The target is a DUF2218 domain-containing protein from Lentzea.

Target sequence: MTEFTSVGRSATDRASRYGSQLVKHFTHKDLEGSWEDTRGFVRFSLGLAEFEASSDALVMRVVCSSEEDVARLQDVVERHLVRFGTRDELTVTWS

Starting minibinder: SKEMEEFKKNLEKVYEKAAKGKKVSKKLLRKVLNLLKKVSKSEYMQEGAKNAEKSIKKDKAGGGKFEWDEDTVFFIQFVAVYFLYPL

In silico complex, binder last:
């Protein structure tokens, strides 16, 4: 069984605020997800996105069934985070 | 609807100010918050609008311009991303 994953990081001291807003956005769009304390997730048709906030970063992990879907889910998560964080000039580095 | 289109047009102007870190007209921000309460039944959106209205009332900035606080910026960013951008 093949899973394809990628981990993204965005440097910010507001990680929990951005993470919770990101998850709330998608749950308002009727996707399954939740945020508790410093961790959360959203389940997309493309795959699973998991989030963890630390004092200096928001870490995002995407898990999909193909490389193409990883790229698509990376784009979805990244563009929404960047939109929320335009004022803070947030960026995401994937590995 | 006409209300949704008017809401989005004014929301875009408010969001542009928030994203650039620039003060926004108190009158324009109040208009957007009032329209939001009409176009959305979400409890989160309703409560957020009420909290933003309280922030406007507490703002001591001169003239008719609103000095952003962090909570209001985050709320406006949420609203703008939700309504102005498709998934």

Every structure and outcome here reflects a computed view of the interface, and none was measured in a lab.

The first mutant was D71->E + F74->N, both in the binder's fourth helix. D71 had formed a salt bridge with target R17, while F74 lay against target R14, R17, Y18 and Q21. The pair was predicted to be very harmful. No reliable pose emerged, perhaps because a small amide could not replace the ring, though either mutation may have contributed. The starting sequence remained the working design.

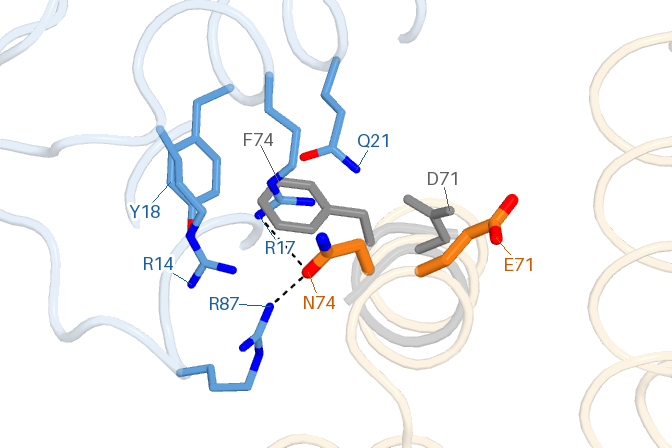
D71->E + F74->N near target R14, R17, Y18 and Q21, with old side chains in gray, new ones in orange and target residues in blue. The close-ups each come from a single predicted structure, whose polar contacts are dashed; a bond that most other predictions lack is treated as absent in the text.

Farther along that helix, Y82->L replaced a ring resting on target H28 and K29. This mutant was predicted to bind more weakly. Leucine still touched both residues but lost the backbone hydrogen bond to K29, suggesting that tyrosine seated this part of the helix better.

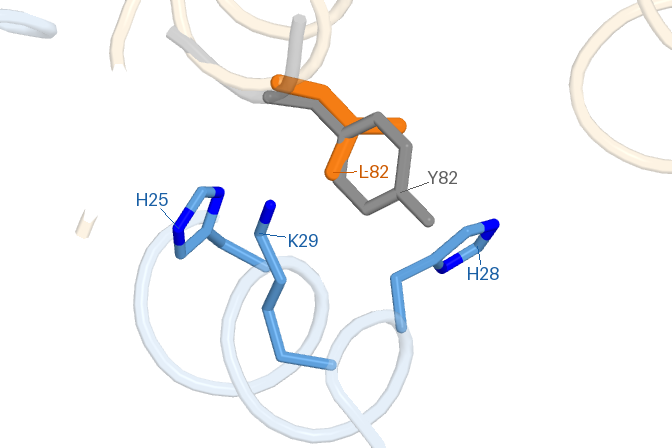
Y82->L beside target H25, H28 and K29.

V79->I enlarged a fourth-helix residue that had no consistent contact with the target. It was predicted to be harmless, but offered no gain and was not kept. Isoleucine likewise found no steady partner, which probably explains the indifference, although binder F78 lost contact with target H28.

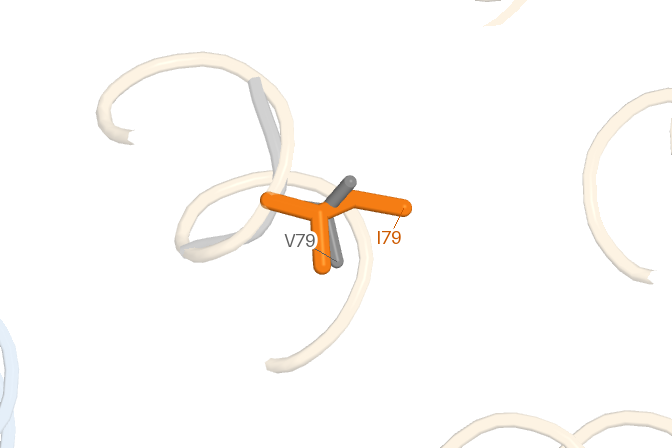
V79->I, with no target residue close enough to be shown.

F78->Y added a hydroxyl to the fourth-helix ring nestled among target K24, H25, H28 and F84. The calculation disfavored it. Tyrosine made hydrogen bonds to target H28 and the backbone of K24, but these may not have repaid the cost of pulling a hydroxyl out of water.

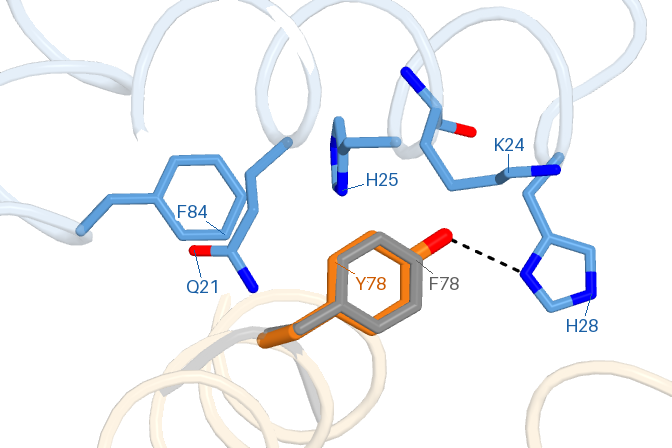
F78->Y among target Q21, K24, H25, H28 and F84.

Y15->L + F74->Y changed two aromatics. Y15, in the first helix, had hydrogen-bonded to the backbone of target R83, and F74 covered the patch around target Y18. Binding was predicted to be much weaker. L15 made no lasting contact, while Y74 stayed on its patch and hydrogen-bonded to target R14. Binder A18, E70 and Q77 also lost polar links, hinting at a wider shift that could not be assigned to either mutation alone.

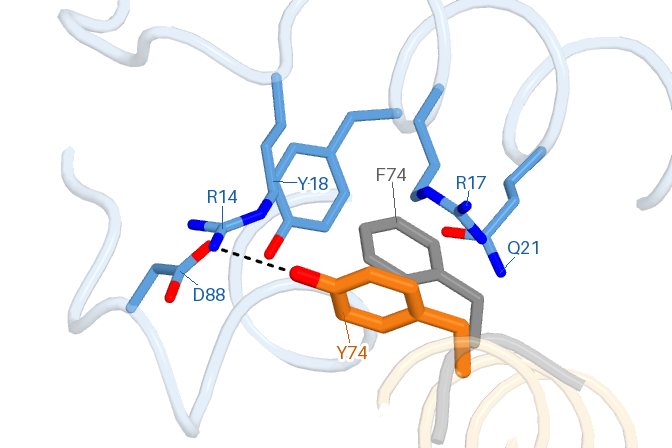
F74->Y against target R14, R17, Y18 and Q21.

In A19->H + Y82->Q, the first-helix alanine had touched target T86, and the tyrosine had leaned on target H28 and K29. This combination was strongly disfavored by the calculation. H19 still reached T86, but binder A18 lost its bond to target R87, and Q82 traded the ring's packing for a hydrogen bond to target H25. That lost packing was a plausible part of the cost.

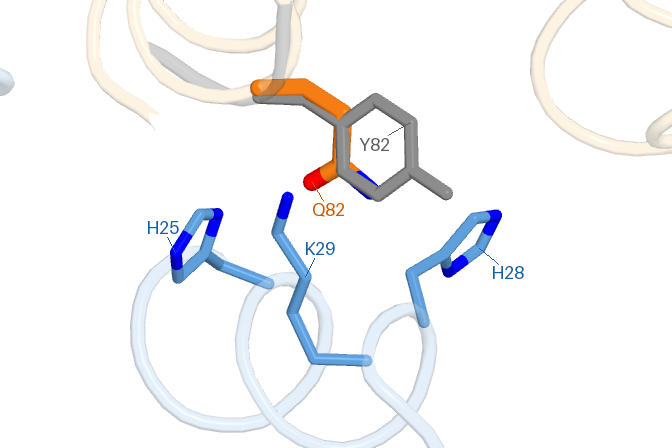
Y82->Q next to target H25, H28 and K29.

V81->S altered the fourth helix where valine pressed against target R83 and F84. The mutant was predicted to bind far more weakly. Serine kept F84 and hydrogen-bonded to target H25, but let go of R83, and the bond from binder A18 to target R87 disappeared. The site seemed to need nonpolar bulk more than a polar partner.

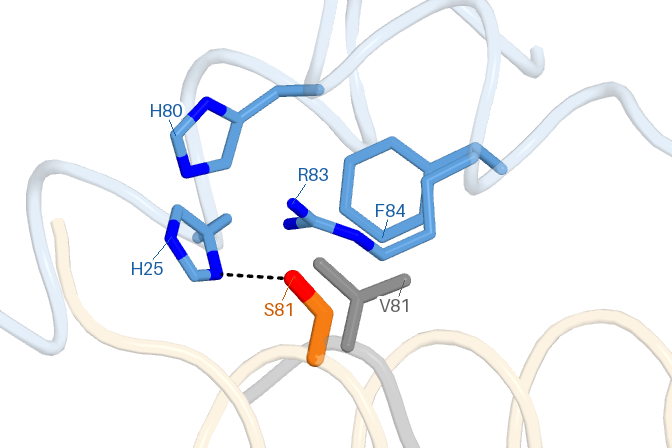
V81->S with target H25, H80, R83 and F84.

E70->Q removed the charge from a fourth-helix residue that formed salt bridges with target R14 and R17. It was predicted to be harmful. Glutamine only grazed the arginines, apparently giving up electrostatic attraction with nothing to replace it.

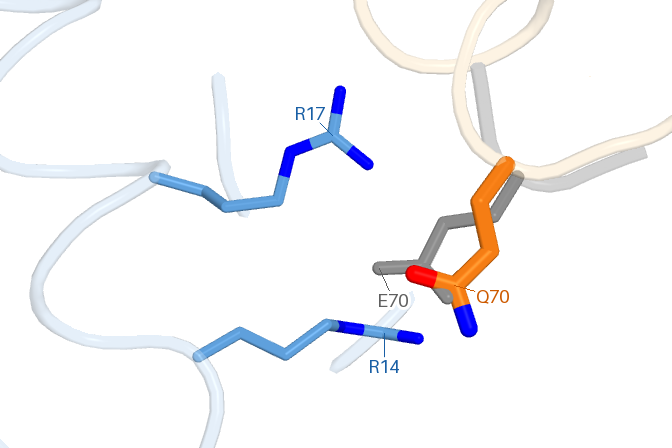
E70->Q near target R14 and R17.

Next came Y44->R + L87->S. Y44, in the third helix, had rested on target K24 and H28, while the C-terminal L87 touched target F26 and bonded through its backbone to target R79. The pair was predicted to be helpful and became the working design. R44 lay along target K24 and hydrogen-bonded to its backbone, and the backbones of binder S87 and P86 bonded to target R83 and K29, respectively. Elsewhere in the binder, E70 and Q77 gained packing, F74 and F78 lost some, and Y82 lost its bond to K29. A better-seated tail may have helped, but so may the new arginine.

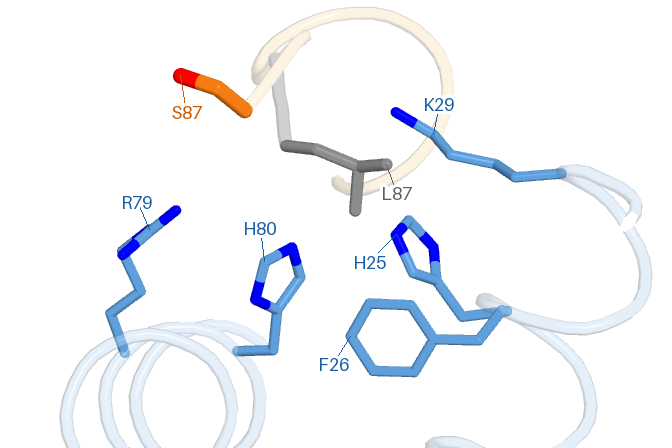
L87->S near target F26, K29, R79 and H80.

On that background, E70->W replaced a glutamate that lay against target R17 and formed a salt bridge with it. This mutant was predicted to bind more tightly, so W70 joined the working design. Tryptophan settled against target R14 and R87, while binder V73 lost contact with R87. Broad aromatic rings pair well with arginine's flat charged group, which could explain why tryptophan made up for the missing charge when glutamine had not.

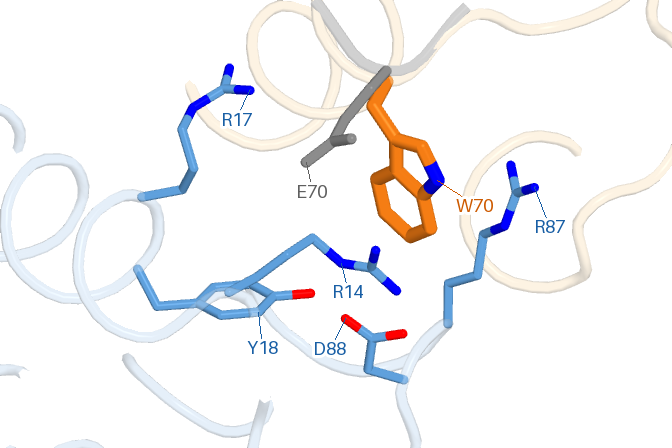
E70->W among target R14, R17, Y18 and R87.

Q77->P changed a fourth-helix glutamine that touched target F84 and hydrogen-bonded to its backbone. The calculation strongly disfavored it. No dependable complex was found, probably because proline both removes that hydrogen bond and disrupts helices.

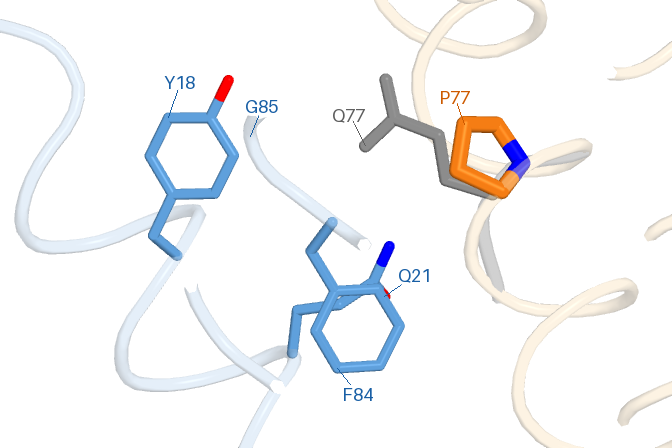
Q77->P overlaid on the working design's pose, near target Y18, Q21 and F84.

S87->L restored the original terminal residue in place of a serine whose backbone now bonded to target R79 and R83. The reversal was predicted to be harmful. Leucine touched target H80 but made neither bond. This isolated a benefit of serine in the working design, perhaps that a small side chain let the backbone approach the arginines.

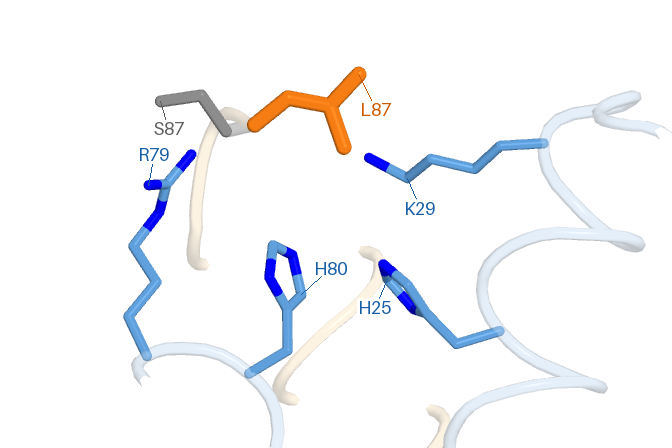
S87->L beside target H25, K29, R79 and H80.

S87->F put a ring at the same position, where serine had linked the tail to target R79 and R83. Weaker binding was predicted. Phenylalanine reached target F44 and kept the R79 bond but lost the one to R83, again suggesting that bulk interfered with the tail's backbone contacts.

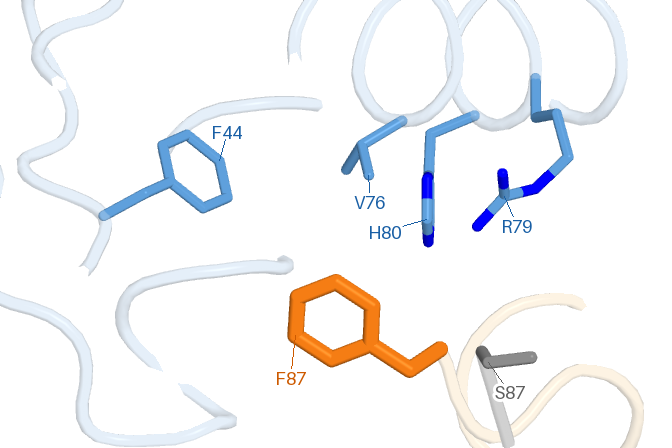
S87->F with target F44, V76, R79 and H80.

W70->D + F78->Y changed the tryptophan on target R14 and R87 and the phenylalanine now on target Q21, K24 and H28. The mutant was disfavored by the calculation. D70 formed salt bridges with both arginines, Y78 hydrogen-bonded to H28, and binder S42, R44 and M45 gained contacts, although P86 lost its bond to target K29. The added contacts did not explain the result, but F78->Y had already been disfavored alone.

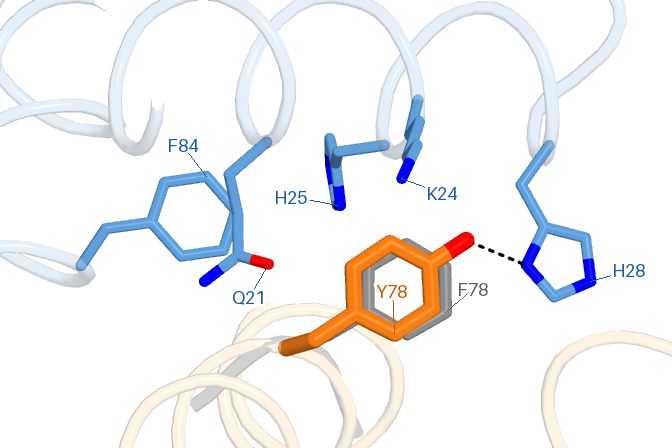
F78->Y beside target Q21, K24, H25 and H28.

Q77->A + Y82->F trimmed the glutamine bonded to the backbone of target F84 and the tyrosine lying on target H28 and K29. Together they were predicted to be very harmful. The binder could not be placed with confidence. Losing the glutamine's hydrogen bond was a likely factor, though neither mutation was tried separately.

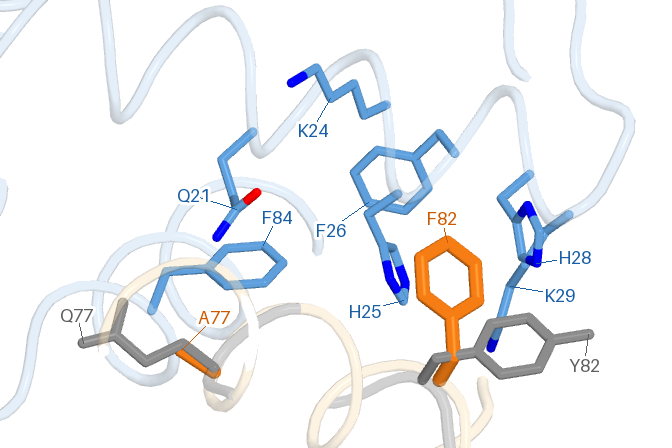
Q77->A + Y82->F overlaid on the working design's pose, near target Q21, H28, K29 and F84.

A18->Y + Q77->E involved a first-helix alanine that only brushed target R87, plus the same glutamine at target F84. This mutant was predicted to bind much more weakly, and its pose was uncertain. Charged glutamate cannot donate a hydrogen bond to a backbone carbonyl as glutamine can, but the bulky tyrosine might also have interfered.

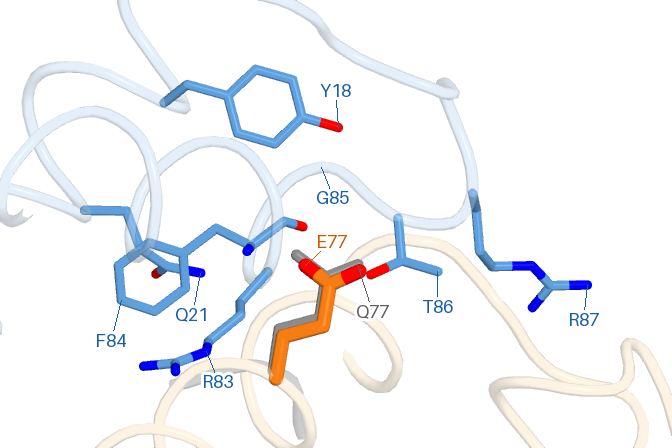
Q77->E near target Y18, Q21, F84 and R87.

F74->W enlarged the ring set against target R14, R17, Y18 and Q21. It was heavily disfavored by the calculation. Tryptophan lost R14 but kept the rest, a modest change that did not fully explain so large a penalty. The site may simply have fitted phenylalanine closely.

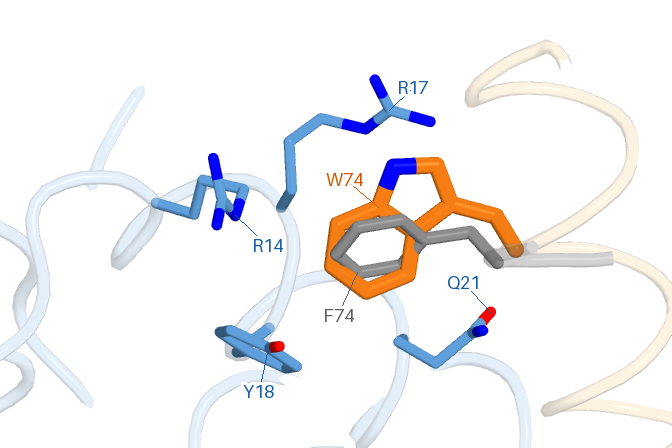
F74->W against target R14, R17, Y18 and Q21.

V81->N placed an amide where valine had met target R83 and F84. The mutation was predicted to be very harmful. Asparagine kept F84 and hydrogen-bonded to R83, but binder S87 lost its backbone bonds to target R79 and R83. As with serine, a polar group appeared to be a poor substitute for valine's packing.

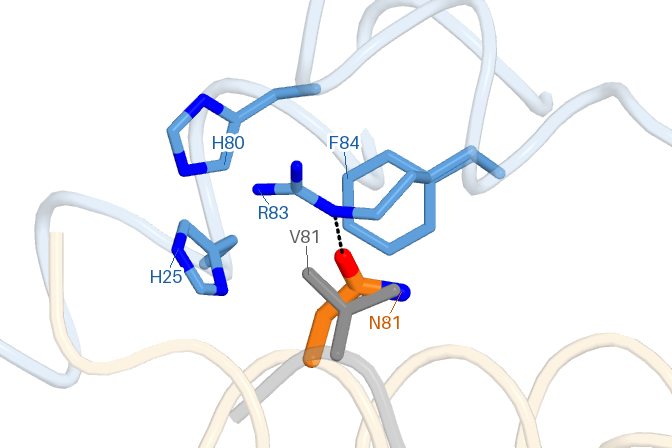
V81->N among target H25, H80, R83 and F84.

F74->L + Y85->E removed the ring on the patch around target Y18 and a tail ring resting on target R83. Far weaker binding was predicted, with no trustworthy pose to inspect. Both changes took aromatic surface away from arginines, and either could have been responsible.

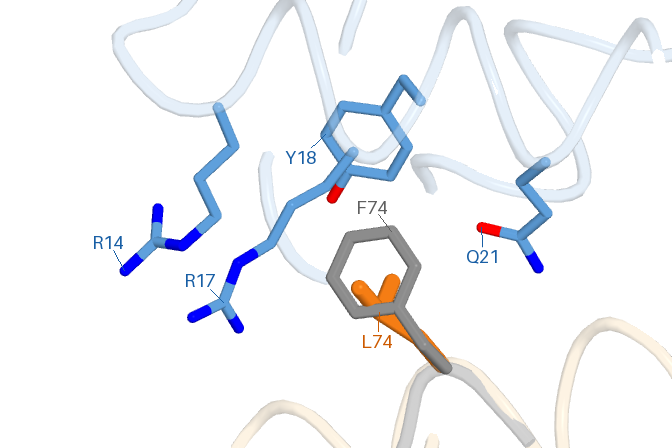
F74->L near target R14, R17, Y18 and Q21.

The best design overall carried Y44->R + E70->W + L87->S. It was strongly favored over the start by the calculation, and its interface was predicted with confidence.

Final sequence: SKEMEEFKKNLEKVYEKAAKGKKVSKKLLRKVLNLLKKVSKSERMQEGAKNAEKSIKKDKAGGGKFEWDWDTVFFIQFVAVYFLYPS

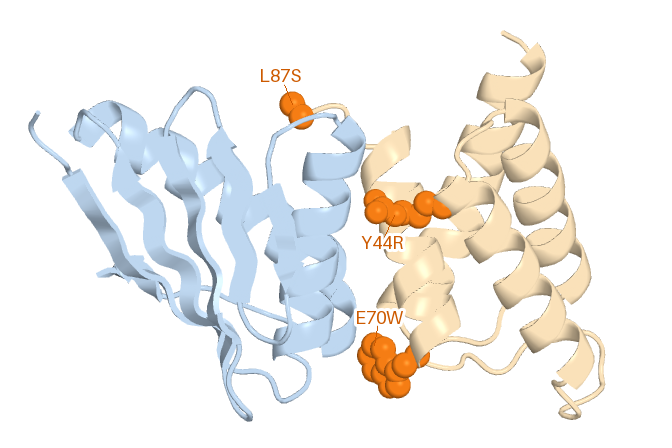
The whole final complex, with the target in pale blue, the binder in pale orange and side chains that differ from the start as orange spheres.

Against this target, the predictions favored an interface carried by the binder's fourth helix. They preferred phenylalanine at 74, beside target Y18, and at 78, beside target K24 and H28. They also favored a glutamine at 77 to bond with the backbone of target F84, a nonpolar valine at 81 against target R83 and F84, and a tyrosine at 82 on target H28 and K29. At the edges, the preferred choices were tryptophan at 70 against target R14 and R87, and a small serine at 87 with its backbone bonded to target R79 and R83. Binder Y15, R44, D71 and Y85 added contacts, though none was tested alone.

The changes to avoid, by these predictions, were replacing F74 or Q77, making 78 or 81 more polar, removing the ring at 82 and putting a bulky hydrophobic residue at 87. In the center of this interface, a new side-chain hydrogen bond repeatedly seemed to be worth less than the close fit it disturbed.